Student: The target is a rhamnogalacturonan lyase domain-containing protein from Dermacoccaceae.

Target sequence: MALAPPHRAPVTLPARASGDLRRIRVTWEQPDLLDVASYRVHGQHVRRSPAARLRPAEHNLMAEVDTPVYAQHDLSPHGERWEYLVVAVDAHGEPCASSEPVEATSTTSVTVTGTPVATVGSFNGRGHELALSPSGFARYQSVFPADVDFTHGRDRPDTAWSYLQPGPDDAWAGRRSHRFRLRFWLDDVPTDDLDLAVWLTDRHPVRAGAAGLTVNGAVIDPLIFADEVEAAPLAAPAVPGRGAGPAYLERPVSRALFRRGENVIEIAKEQGSWIAYDALGVFARRA

Starting minibinder: MSELEEEFDELFEYETERAKDPDEYEEIKEDAKQVAKDHPELKDLADEKLEELDELIEEAEEEE

Folding the sequences together gives this model.
Amino acid sequence: MALAPPHRAPVTLPARASGDLRRIRVTWEQPDLLDVASYRVHGQHVRRSPAARLRPAEHNLMAEVDTPVYAQHDLSPHGERWEYLVVAVDAHGEPCASSEPVEATSTTSVTVTGTPVATVGSFNGRGHELALSPSGFARYQSVFPADVDFTHGRDRPDTAWSYLQPGPDDAWAGRRSHRFRLRFWLDDVPTDDLDLAVWLTDRHPVRAGAAGLTVNGAVIDPLIFADEVEAAPLAAPAVPGRGAGPAYLERPVSRALFRRGENVIEIAKEQGSWIAYDALGVFARRA
Amino acid sequence: MSELEEEFDELFEYETERAKDPDEYEEIKEDAKQVAKDHPELKDLADEKLEELDELIEEAEEEE
Repeated sequence: MALAPPHRAPVTLPARASGDLRRIRVTWEQPDLLDVASYRVHGQHVRRSPAARLRPAEHNLMAEVDTPVYAQHDLSPHGERWEYLVVAVDAHGEPCASSEPVEATSTTSVTVTGTPVATVGSFNGRGHELALSPSGFARYQSVFPADVDFTHGRDRPDTAWSYLQPGPDDAWAGRRSHRFRLRFWLDDVPTDDLDLAVWLTDRHPVRAGAAGLTVNGAVIDPLIFADEVEAAPLAAPAVPGRGAGPAYLERPVSRALFRRGENVIEIAKEQGSWIAYDALGVFARRA
Repeated sequence: MSELEEEFDELFEYETERAKDPDEYEEIKEDAKQVAKDHPELKDLADEKLEELDELIEEAEEEE
């Protein structure tokens, strides 16, 4: 059936793809003059060149969404190269607009490129190594009444780092800021900036918010957990029992903030509701 | 329903929807028991959840 021409020429959707840590985000412009019912996002992993030409097909359909955003998650921390094509579909199920193919490569994690200095948990997509995992909401206040103060090399993750960090929006955790501290030793002042990695397995679906960061008392840019991404909700309200999903946050931390001896990184959940950890760590850059 | 009661009800719903097997339902039962211990005013909520979880465990075990 390769013979049937479209009744009208497809409108081009301006689309772009942007690679991030373990994620690629695809965005496009919603057409003003078309009655679009949904968008179909097609994709393929580009392992070598030349890649096969990407064309819409059932086998390469990644998602159908009703907003002009899609994100592919859980990509390898080594980085993955992907190509995407977005097709707008009308109420009759007919294609009415299409993007050009767009391509991005997800970023390589500091957990791959760096050398661990201090870690809590394992960067494996699960929080099994952490205290209270997997169902510890109700027990948080009794087990961690003073929140977390973890010394790397001495404390055990399964007793001393709660997989949950609540925020001030959480009545079940006292409606206060909650501060988690990671203490670690450095034999010498770092010769280069260090990298902080914070991997979450899940977040509150609406109010994940943000956490303040300090290193040895110096305030640096916060961690932002608010959902920015893949979807405005489909035309339905938030589904009970579903979180906003994982998040992978990594950033350099200036070497000037560290000292010989004990160092302290504090994650202060001063806004919003709970986050759930996979792992976190401080990594040195390889020469 | 108090704000705290509403939040725990939502948390139990969240945990229950994500649970995959009877062992995970048993862990949620431990959460419910802890709620009743720490918040005696929520005992009725906790007891209701324990009954719900017992039913879910029974259903899951019938499916082998």

All structures and outcomes here are computed from predicted models of the interface, not measured. What does E7->Y do to the binder?

Tutor: It ranks worse, so the starting design stays as the template, our best so far. In helix 1, E7 forms a salt bridge with target R175 and hydrogen bonds to the target backbone at A171 and W172. Tyrosine may be too bulky for this loop, though the variant cannot be placed reliably enough to tell.

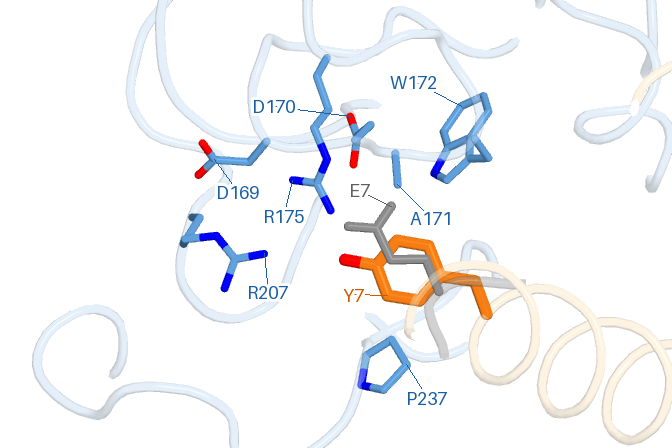
E7->Y near target D170, A171, W172 and R175, with the old side chain gray, the new one orange and target residues blue. In every panel, a dashed line is a polar contact in that particular model; the text counts only contacts that most of the models share.

Student: What about E15->P?

Tutor: That swap is predicted to be very damaging. E15 rests against target S135 and F137, and no dependable binding arrangement emerges with proline. Lacking a backbone amide hydrogen, proline probably disrupts helix 1, which supplies most of the interface.

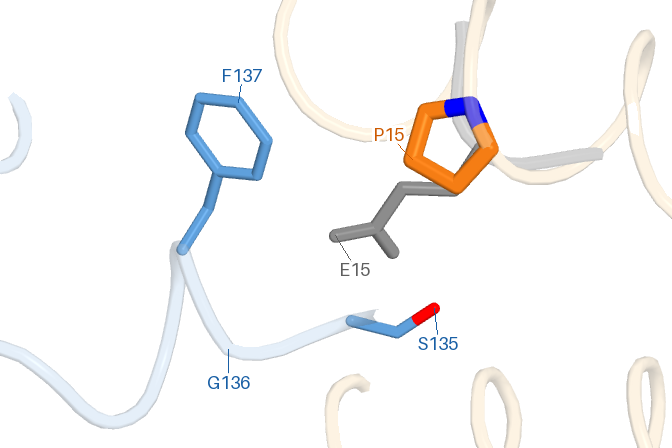
E15->P overlaid on the template's pose, beside target S135, G136 and F137.

Student: How does V35->W fare?

Tutor: Predicted binding is weaker. V35, in helix 2, only grazes target A138. There may be no room for a large indole ring there, but the variant's contacts are uncertain.

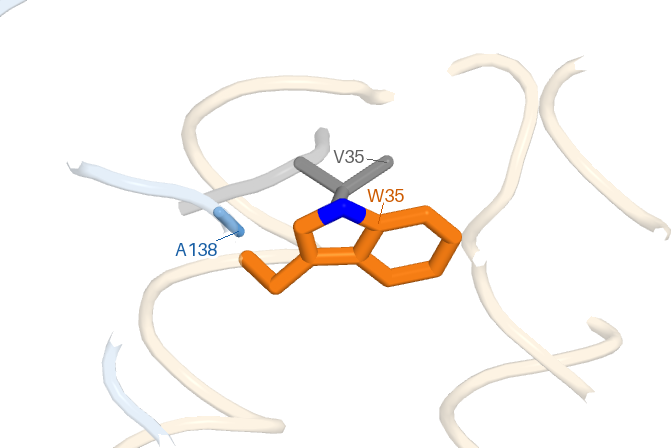
V35->W next to target A138.

Student: And L4->Q + F8->M + Q34->Y?

Tutor: This step is computed to be unfavorable. Binder L4 and F8 both lean on target W172, with L4 also reaching A171, while Q34 brushes target A138 and R139. Losing leucine and an aromatic ring plausibly thins the hydrophobic cover over W172. With three swaps and an unsettled complex, none can be blamed alone.

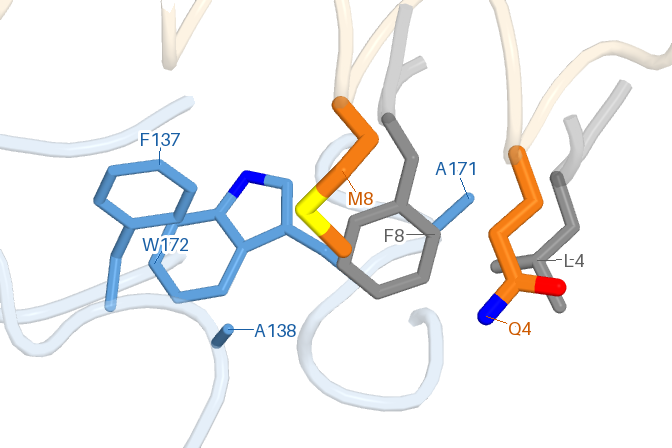
L4->Q + F8->M with target F137, A138, A171 and W172.

Student: What happens with E7->G + L11->E + D31->F?

Tutor: It ranks far worse, and its position on the target is unclear. In the template, E7 hydrogen bonds to the target loop, L11 lies against target F137 and W172, and D31 pairs with target R139. Glycine removes a bonding side chain and can loosen a helix, glutamate brings charge to an aromatic patch, and phenylalanine cannot form a salt bridge. Any of these could contribute.

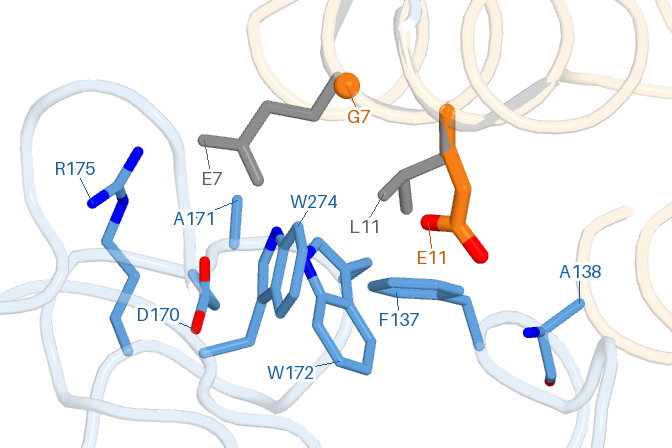
E7->G + L11->E overlaid on the template's pose, near target F137, A171, W172 and R175.

Student: What comes of E7->Y + I28->N + D31->H?

Tutor: The combination is predicted to be damaging. It repeats the tyrosine that ranks worse alone, makes I28 polar where it skims target S135, and removes the acid facing target R139. The new contacts are too uncertain to show what the two helix 2 swaps add.

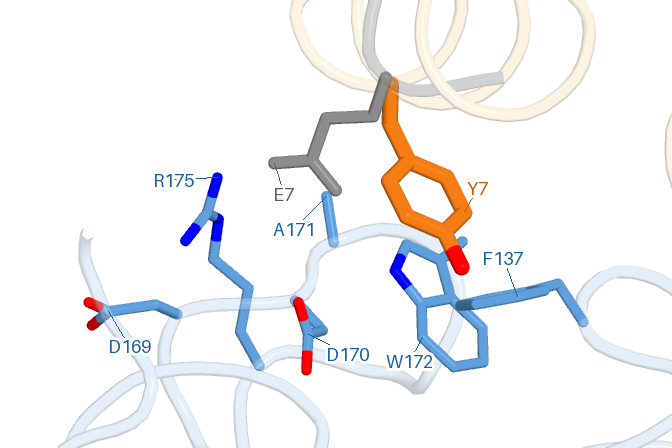
E7->Y overlaid on the template's pose, beside target D169, D170, W172 and R175.

Student: How about L11->N + Q34->Y?

Tutor: Predicted binding weakens, with no trustworthy placement. Polar asparagine is probably a poor substitute for leucine against the rings of target F137 and W172. However, tyrosine also replaces Q34 near target A138 and R139, so the cause is not isolated.

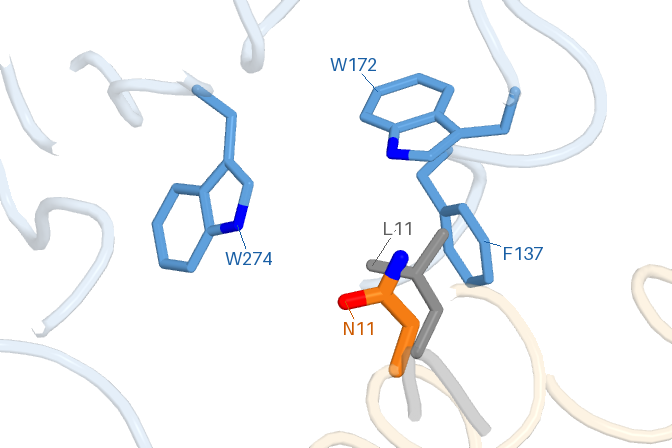
L11->N among target F137, W172 and W274.

Student: What does E7->Q do?

Tutor: This swap is computed to be favorable and enters the template. E7 pairs with target R175 but also sits near the negative charge of target D170. Q7 gives up the salt bridge, stays against the same loop and hydrogen bonds to the target backbone at D169 and A171. A neutral amide likely relieves the repulsion while keeping glutamate's shape, which tyrosine does not.

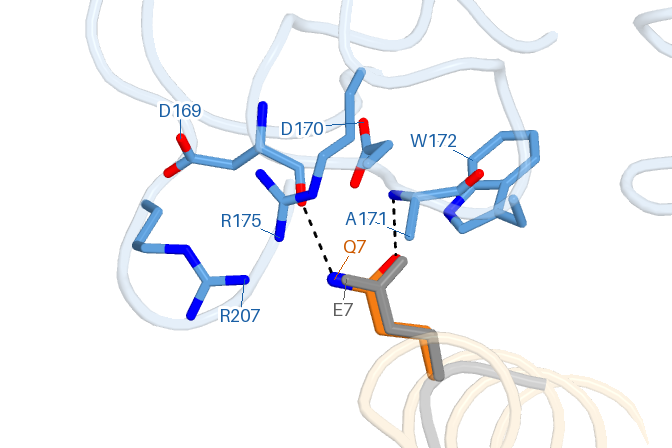
E7->Q beside target D169, D170, A171, W172 and R175.

Student: And E3->W + R18->W?

Tutor: Predicted binding is much weaker. E3 forms the remaining salt bridge with target R175. R18, originally paired with target D202, has no consistent partner in this template. Losing the E3 bridge or accommodating two large rings could be costly, but the modelled complex is too doubtful to distinguish these.

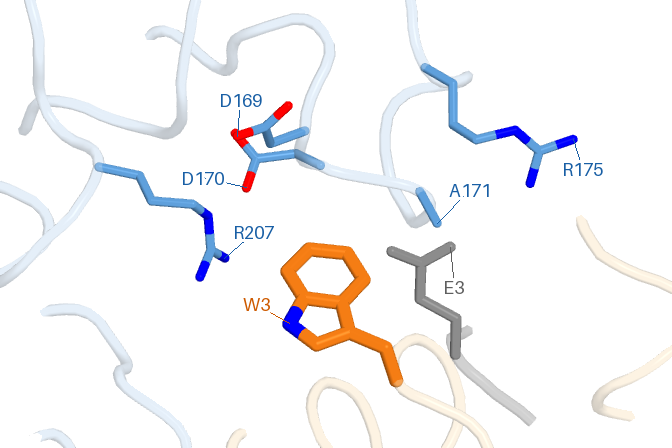
E3->W near target D170, A171 and R175.

Student: Where does E15->H + R18->Q + Q34->E land?

Tutor: It ranks far better, and all three swaps carry forward. H15 keeps the contacts with target S135 and F137 and adds a hydrogen bond to target Y163. Q18 just grazes target G241. Q34 lies against target A138 and R139, whereas E34 keeps only R139, a complementary charge, though no salt bridge appears. Histidine's ability to both pack and hydrogen bond is an attractive explanation, but the gain belongs to the trio.

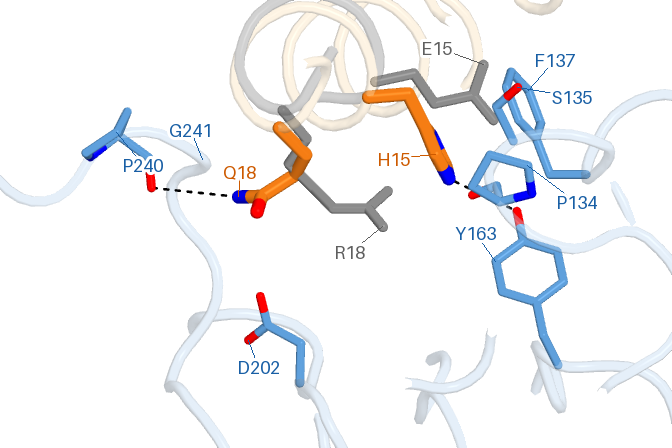
E15->H + R18->Q with target S135, F137, Y163, D202 and G241.

Student: What is the effect of H15->A?

Tutor: It is computed to be unfavorable, so H15 stays. Alanine still touches target S135 but loses F137 and Y163, and binder Y14 loses its hydrogen bond to target D202. New contacts elsewhere, including a salt bridge from binder E24 to target R126, do not make up the difference. This suggests that histidine's reach and polar ring matter here.

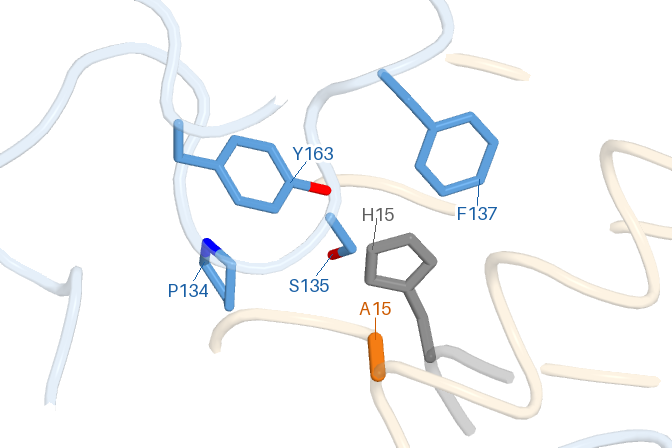
H15->A beside target P134, S135, F137 and Y163.

Student: What about L11->V + Y14->L + E27->R?

Tutor: This step is predicted to be severely damaging. In the template, L11 meets target F137, W172 and W274, Y14 bonds to target D202 while resting on G241 and W274, and E27 touches target P134. Valine has less reach, leucine lacks tyrosine's ring and hydroxyl, and arginine reverses a charge. Each is a possible cause, since the variant has no reliable fit to inspect.

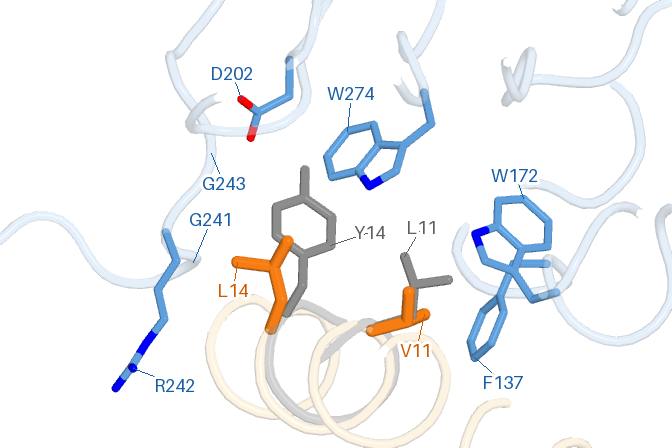
L11->V + Y14->L overlaid on the template's pose, among target F137, W172, D202 and W274.

Student: How does E17->R + D31->A turn out?

Tutor: The pair is predicted to be advantageous and joins the template. Position 17 shifts its contact from target G241 to V239, with the arginine near the like charge of target R242. Position 31 trades target G136, A138 and the R139 salt bridge for contact with F137. A small, helix-friendly alanine may settle well against that ring, but the contacts do not fully explain the gain, as both charge changes look costly.

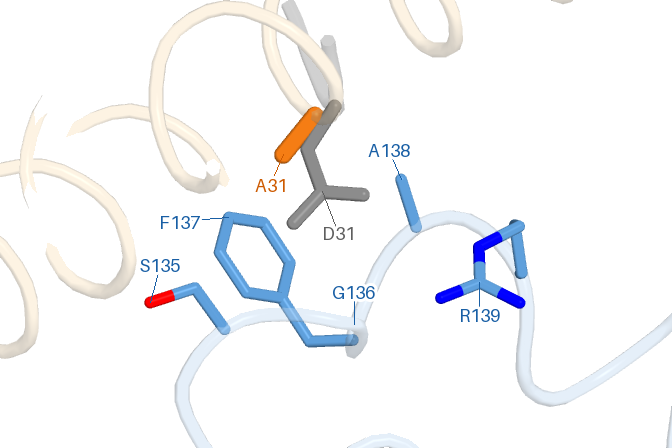
D31->A near target G136, F137, A138 and R139.

Student: And Q7->R + L11->W?

Tutor: It ranks far worse, leaving the template unchanged. Q7 now hydrogen bonds to the target backbone at D169, A171 and W172, and L11 nestles among target F137, W172 and W274. Both replacements are larger and may crowd these sites, although where they would sit is unresolved.

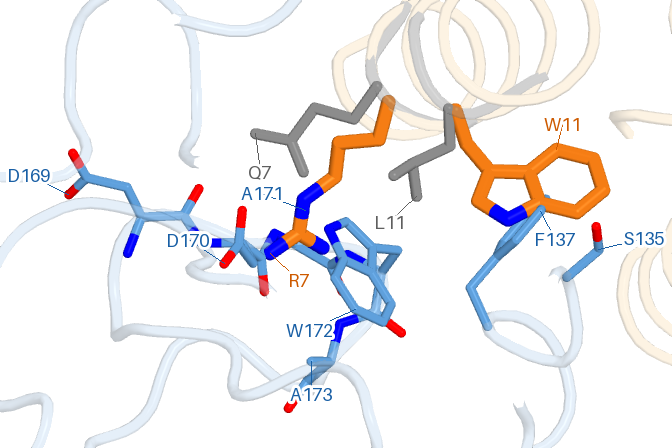
Q7->R + L11->W overlaid on the template's pose, near target F137, D169, D170 and W172.

Student: Which design is best overall?

Tutor: The one carrying E7->Q + E15->H + E17->R + R18->Q + D31->A + Q34->E. It ranks far better than the start, and its interface is predicted with confidence.

Final sequence: MSELEEQFDELFEYHTRQAKDPDEYEEIKEAAKEVAKDHPELKDLADEKLEELDELIEEAEEEE

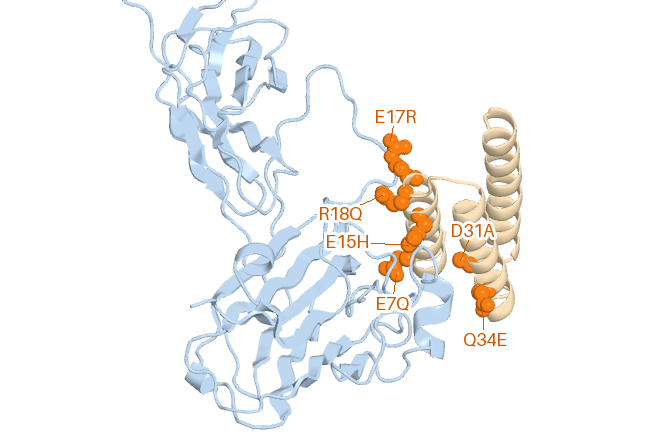
The whole final complex, with the target pale blue, the binder pale orange and side chains that differ from the start as orange spheres.

Student: What does this target want from a binder?

Tutor: The predictions favor a hydrophobic face on helix 1, made of L4, F8, L11 and F12, covering the patch formed by target F137, W172 and W274. Around it they favor well-fitted polar groups: a neutral amide at binder position 7 for the loop backbone beside target D170, and histidine at 15 for target Y163 and the P134 backbone. Those two choices have support from single swaps.

The best model also keeps binder Y14 bonded to target D202 and binder E3 paired with target R175, while helix 2 offers a small A31 to target F137 and an acidic E34 to target R139. Evidence for these, as for the hydrophobic face, rests on contacts and combined swaps.

The predictions argue against proline within helix 1, alanine at 15, and bulky rings at 7 or 35. More tentatively, they favor keeping leucine at 11, since every combination that makes it polar, charged, shorter or larger ranks worse.